# Mutating a nanobody against a Thoeris anti-defense 2-like protein

The target was a Thoeris anti-defense 2-like domain-containing protein from Bacilli.

Target sequence: MNIREAIDIALPKGKAITRKEWQKEERMLWIIPTNTSACMILLSNREPVERKLLLGWQPTAEDLQADDWVTY

Starting nanobody, numbered sequentially along the chain: QVQLVESGGGLVRTGGSLRLSCAASGSTSSFKITKWYRQAPGLQREWIATIKNEHFRLYASSVEGRFTGSRENEETVYLYLNNLEPEDTAVYYCEVLVIAEARFYWGQGTQVTVSS

All structures and binding outcomes here were computed by a predictive model, and none was measured.

## Trial 1: F56L

F56L, in the nanobody's CDR2, made the modelled interaction much stronger. Phenylalanine had lain against target A16, W30 and L43, and leucine kept the last two. Elsewhere, binder F31, I33 and framework W47 gained contacts with target P12, I41 and V49, respectively. The smaller side chain may have let the whole binder settle closer. This design became the incumbent, the best so far.

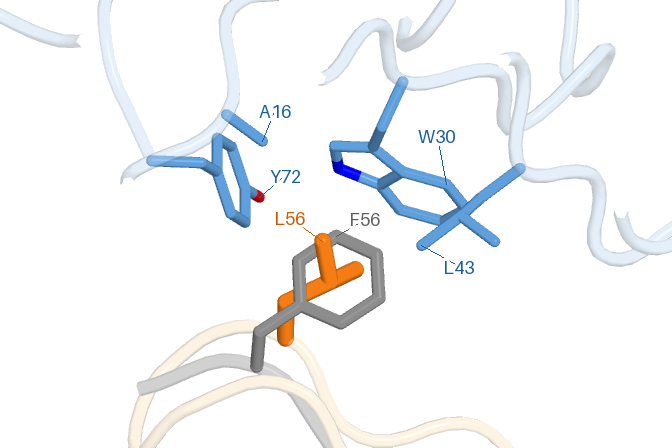
F56L beside target A16, W30, L43 and Y72, with the old side chain gray, the new one orange and target residues blue. Throughout, dashed lines are the polar contacts of just the one model drawn; the text counts only contacts that most of the models share.

## Trial 2: K52Y and L58F

The CDR2 pair K52Y and L58F was predicted to be advantageous. Tyrosine kept lysine's hydrogen bond to the target's G14 backbone and its contact with I32, and added packing against G14. Phenylalanine, like leucine, met target W30 and N45. Broader, flatter surfaces may explain the gain, though neither mutation could be credited alone. Both were carried forward.

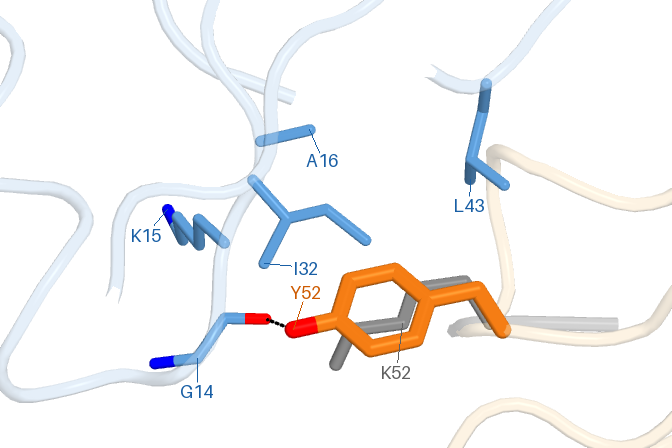
K52Y among target G14, K15, A16, I32 and L43.

## Trial 3: Y52L and A102F

With Y52L in CDR2 and A102F in CDR3, the nanobody was far less likely to bind, by the model. No reliable pose emerged, and the incumbent stayed. Leucine could not supply Y52's hydrogen bond, while phenylalanine may have been too bulky where alanine had met target S37 and A38.

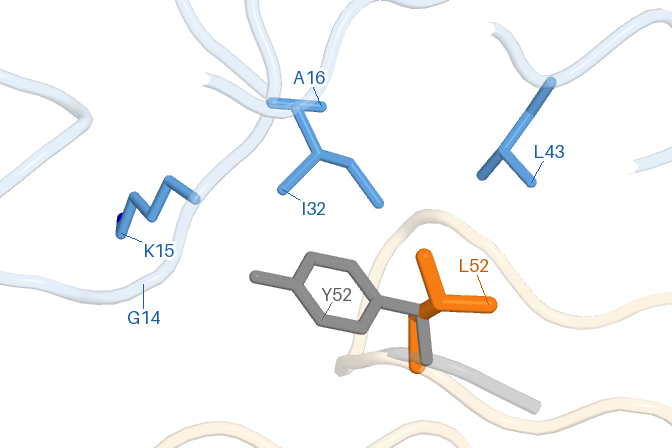
Y52L near target G14, K15, A16, I32 and L43.

## Trial 4: F31Y and Y52I

Combining F31Y in CDR1 with Y52I was predicted to be severely damaging. Y31 added hydrogen bonds to the target backbone at P12 and G14. However, I52 touched target I32 and L43 without reaching G14, and binder I33 lost target I41. The new bonds apparently did not make up for these losses, and neither mutation was kept.

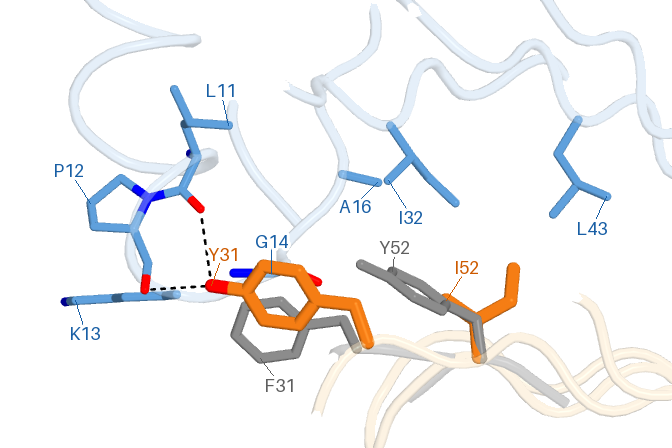
F31Y and Y52I with target L11, P12, K13, G14, A16, I32 and L43.

## Trial 5: Y52F and L56Y

Y52F with L56Y greatly weakened the modelled interaction, leaving the incumbent in place. The model could not place this binder with confidence. The pair removed the hydroxyl at 52 and restored a ring beside target W30, where leucine had outperformed phenylalanine. Either could have contributed.

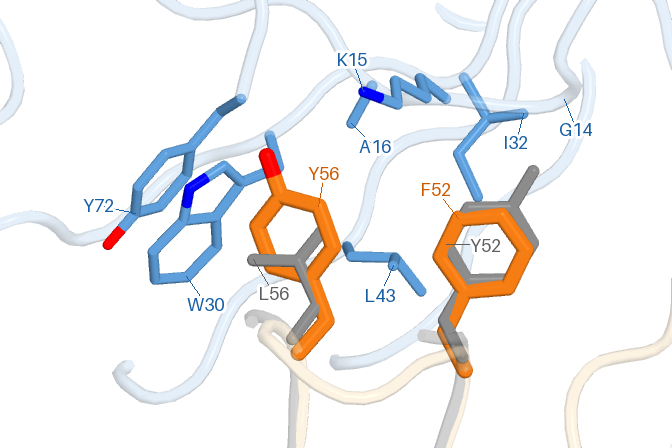
Y52F and L56Y alongside target G14, K15, A16, W30, I32, L43 and Y72.

## Trial 6: F31R and F58H

F31R and F58H were predicted to be tolerated, with no clear gain or loss. Arginine gave up target K13, kept G14 and hydrogen-bonded to the P33 backbone. Histidine preserved the contacts with target W30 and N45, suggesting that another flat ring could serve there. The incumbent was retained.

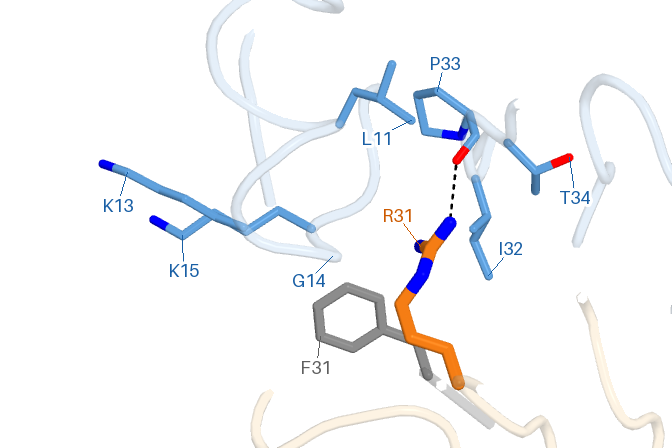
F31R near target L11, K13, G14, K15, I32, P33 and T34.

## Trial 7: N53I and L97A

The model judged binding far less likely after N53I in CDR2 and L97A in CDR3. Binder N53 had only grazed target G14 and Y72, while L97 had rested on target L53. Alanine may have left a hydrophobic gap, but without a dependable pose the cause remained uncertain. Both were discarded.

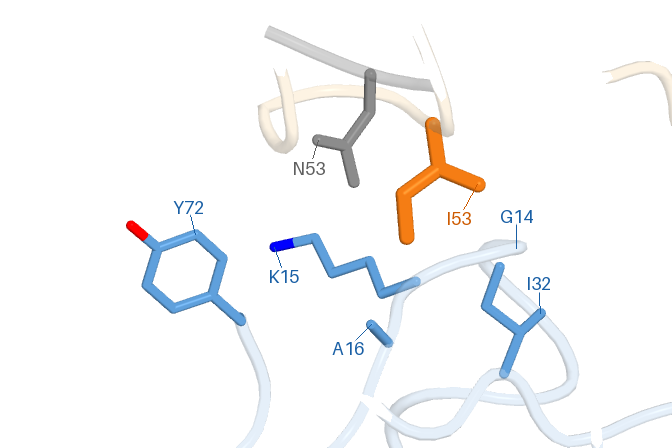
N53I beside target G14, K15, A16, I32 and Y72.

## Trial 8: Y52A

Y52A alone weakened the modelled interaction and was not kept. Alanine merely brushed target I32 and L43, losing both the packing and the hydrogen bond at G14. This isolated the value of the tyrosine side chain, which presumably supplied both reach and a polar anchor to the target's loop.

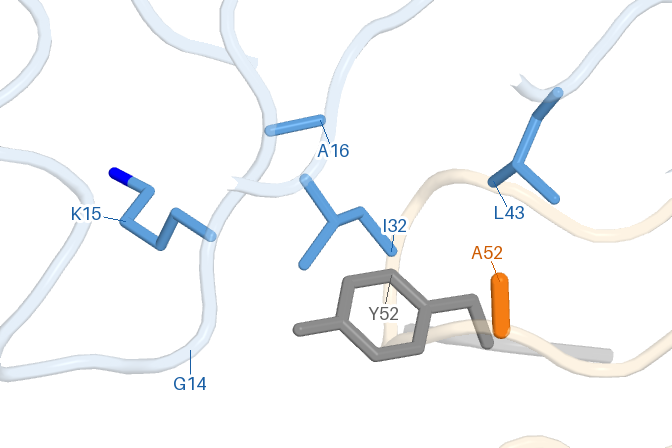
Y52A with target G14, K15, A16, I32 and L43.

## Trial 9: F31V and L97Y

F31V together with L97Y was predicted to be damaging. The short valine lost target K13 and scarcely reached G14, while Y97 traded target L53 for I41 and L55. Binder Y52 stopped packing against G14, I99 lost its backbone hydrogen bond to target T36, and A102 left target S37. These scattered losses suggested a shifted fit, and the incumbent stood.

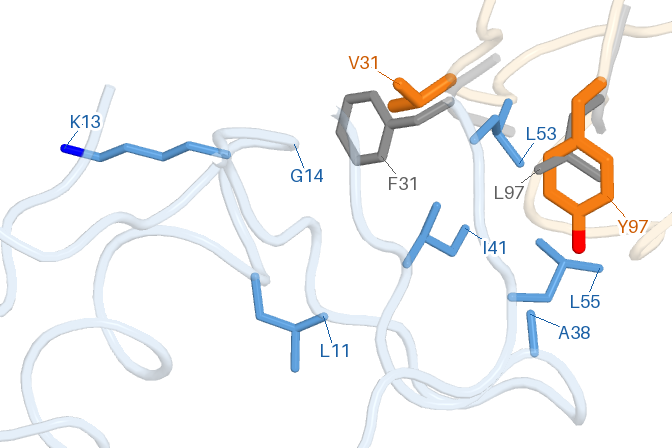
L97Y and F31V with target L11, K13, G14, A38, I41, L53 and L55.

## Trial 10: Y52F and F104V

Pairing Y52F with F104V in CDR3 made binding less likely, by the model. F52 lay against target G14, K15, I32 and L43 but had no hydroxyl for the hydrogen bond. V104 made no lasting contact, whereas phenylalanine had reached target L53. The wider packing at 52 seemingly could not offset the losses, and the pair was dropped.

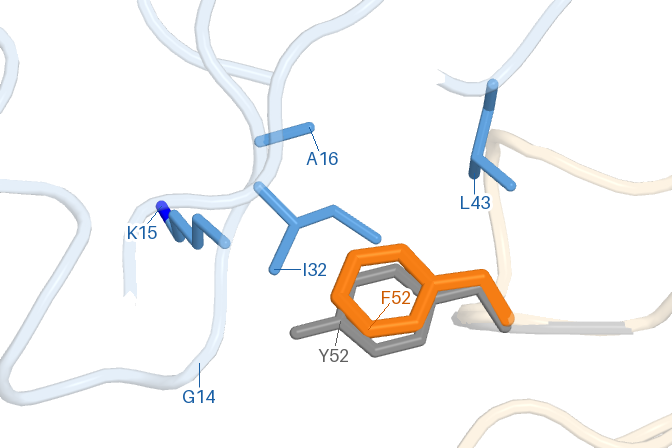
Y52F among target G14, K15, A16, I32 and L43.

## Trial 11: T50Q, H55W and A102V

The modelled interaction grew stronger with T50Q and H55W in CDR2 plus A102V. Glutamine lightly touched target L43, K52 and L53, where threonine had made no stable contact. Tryptophan replaced histidine against target Y72, and valine met T36 and A38 instead of S37 and A38.

Binder K35 gained target L53 as F104 lost it, and I99 lost its backbone bond to target T36. Added nonpolar surface at 55 and 102 may have helped, but no mutation was tested separately. All three entered the incumbent.

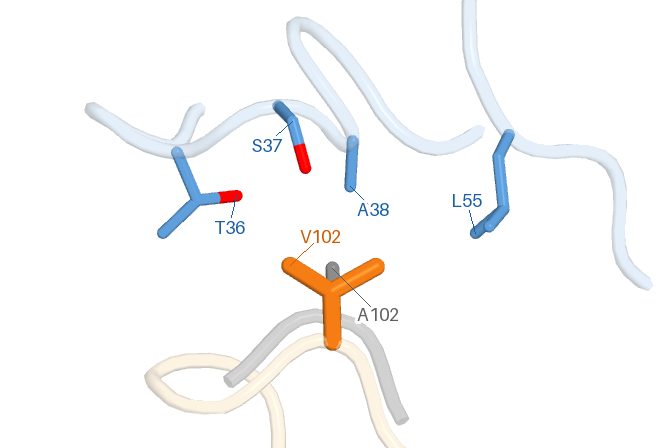
A102V beside target T36, S37, A38 and L55.

## Trial 12: I33S and A100G

I33S in CDR1 and A100G in CDR3 were predicted to be highly damaging. Isoleucine had bridged target I32, I41 and L53, a hydrophobic strand surface, whereas the small, polar serine only skimmed L43 and L53. Position 100 grazed target T36 either way, so serine was the likelier cause, although glycine might also have loosened CDR3. Neither was adopted.

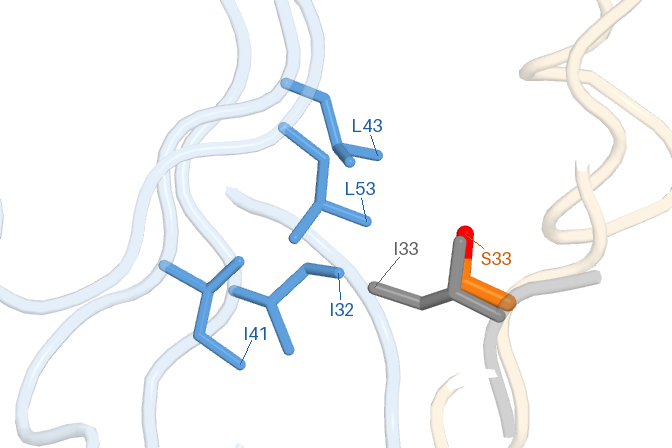
I33S with target I32, I41, L43 and L53.

## Trial 13: F31L and V102I

After F31L and V102I, the modelled interaction was weaker. Leucine held target G14 but lost K13, and isoleucine added target S37 to T36 and A38. The contacts offered no clear explanation, since R31 had also lost K13 in a tolerated design. The incumbent was unchanged.

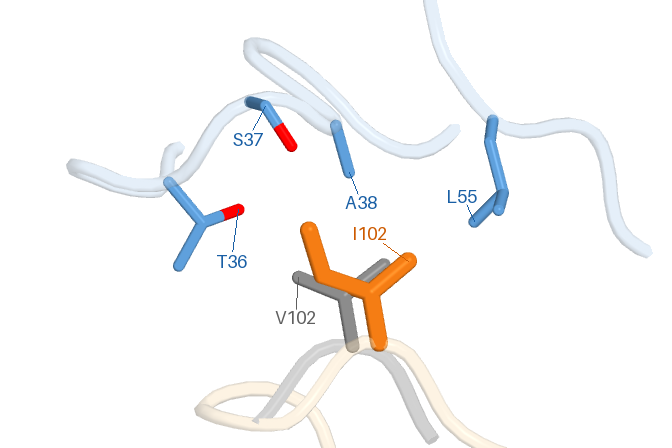
V102I near target T36, S37, A38 and L55.

## Trial 14: L56F and F58L

Restoring two starting residues, through L56F and F58L, made the nanobody much less likely to bind, by the model. F56 added target L43 to W30, but L58 lost both and lay against N45 and K52. Binder N53 also lost a hydrogen bond it had by then formed to the target's Y72 backbone. The ring seemed better placed at 58 than at 56, and the swap was rejected.

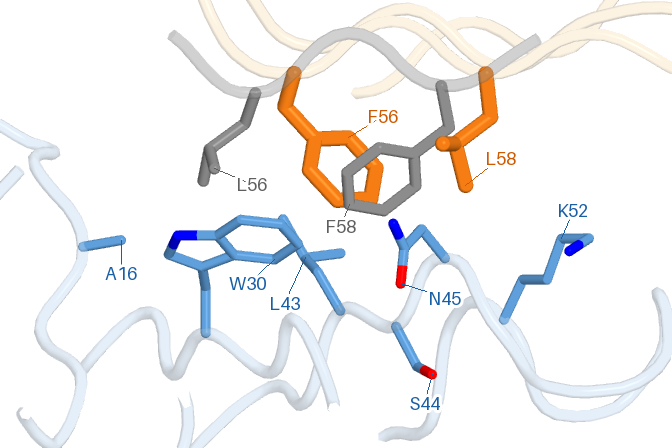
F58L and L56F with target A16, W30, L43, S44, N45 and K52.

## Trial 15: N53G, L56N and F58I

A large loss in predicted binding followed N53G, L56N and F58I. Glycine lost the bond to target Y72. N56 left target W30, touching L43 and hydrogen-bonding to N45, while I58 gave up W30 and L43. Binder W55 gained target A16 and W30, and Y52 shifted its packing from G14 to L43. CDR2 had apparently rearranged, and none of the three was kept.

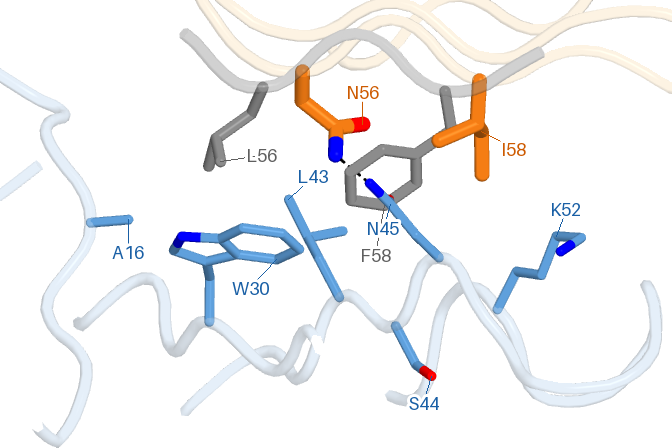
F58I and L56N beside target A16, W30, L43, S44, N45 and K52.

## Trial 16: Q50L and L56I

Q50L and L56I together were predicted to be advantageous. Leucine packed against target L43, which glutamine had only brushed, and isoleucine maintained the contact with W30. Binder K35 lost target L53. A nonpolar partner plausibly suited L43 better, although the two mutations were not separated. This design became the incumbent.

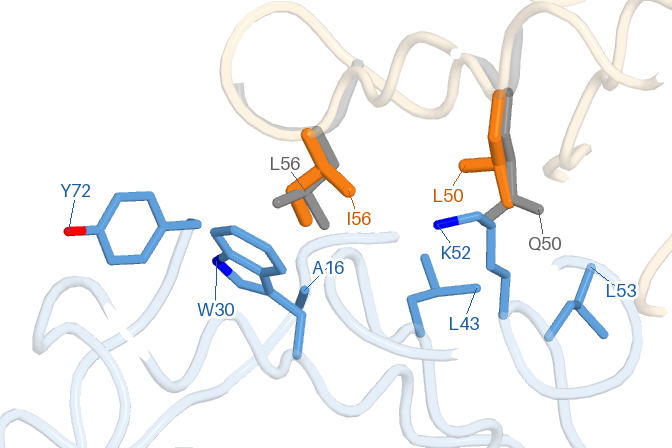
L56I and Q50L with target A16, W30, L43, K52, L53 and Y72.

## Trial 17: F58Y and V102S

F58Y with V102S left the modelled interaction far weaker. Y58 hydrogen-bonded to the target backbone at M28 and L43 but lost W30. S102 bonded to target T36, S37 and the A38 backbone, while no longer packing against T36. Burying hydroxyls costs them their bonds to water, so the new bonds may not have repaid the lost packing. The incumbent held.

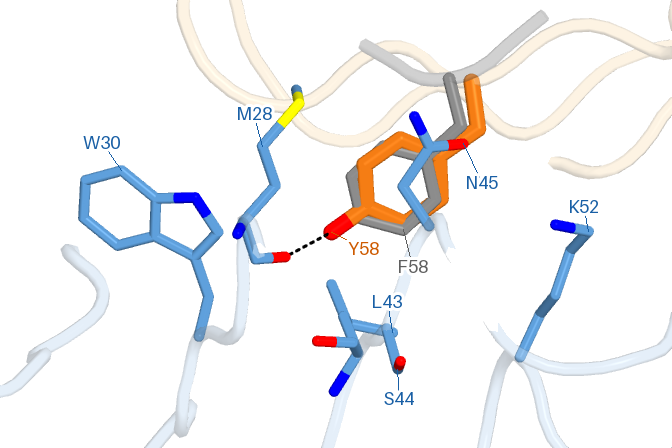
F58Y among target M28, W30, L43, S44, N45 and K52.

## What the target wants from a binder

The best design came from trial 16: QVQLVESGGGLVRTGGSLRLSCAASGSTSSFKITKWYRQAPGLQREWIALIYNEWIRFYASSVEGRFTGSRENEETVYLYLNNLEPEDTAVYYCEVLVIAEVRFYWGQGTQVTVSS

It carried T50L, K52Y, H55W, F56I, L58F and A102V. The model placed it confidently and judged it far more likely to bind than the starting nanobody.

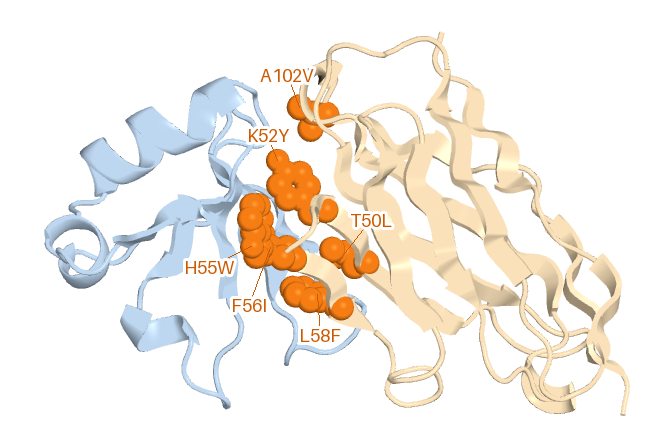
The final complex, with the target pale blue, the binder pale orange and side chains that differ from the start as orange spheres.

The predictions favored hydrophobic cover for the target's strands. Binder I33 lay on target I32, I41 and L53, joined by L50 on L43, L97 on L53, I99 on T34 and I41, and W55 on Y72. Beside target W30, the preferred arrangement was leucine or isoleucine at binder 56 and phenylalanine at 58, with histidine tolerated at 58 in one pairing.

At the target's loops, the predictions favored tyrosine at binder 52, for packing and a backbone hydrogen bond at G14, with F31 alongside. A compact valine at 102 met target T36 and A38, and framework W47 covered target V49 and K52.

The model's results argued against replacing Y52, putting a ring at 56, returning to an aliphatic residue at 58, shrinking I33 or L97, and trading nonpolar packing for extra hydrogen bonds. Most of these lessons came from combined mutations, and only F56L and Y52A were tested alone.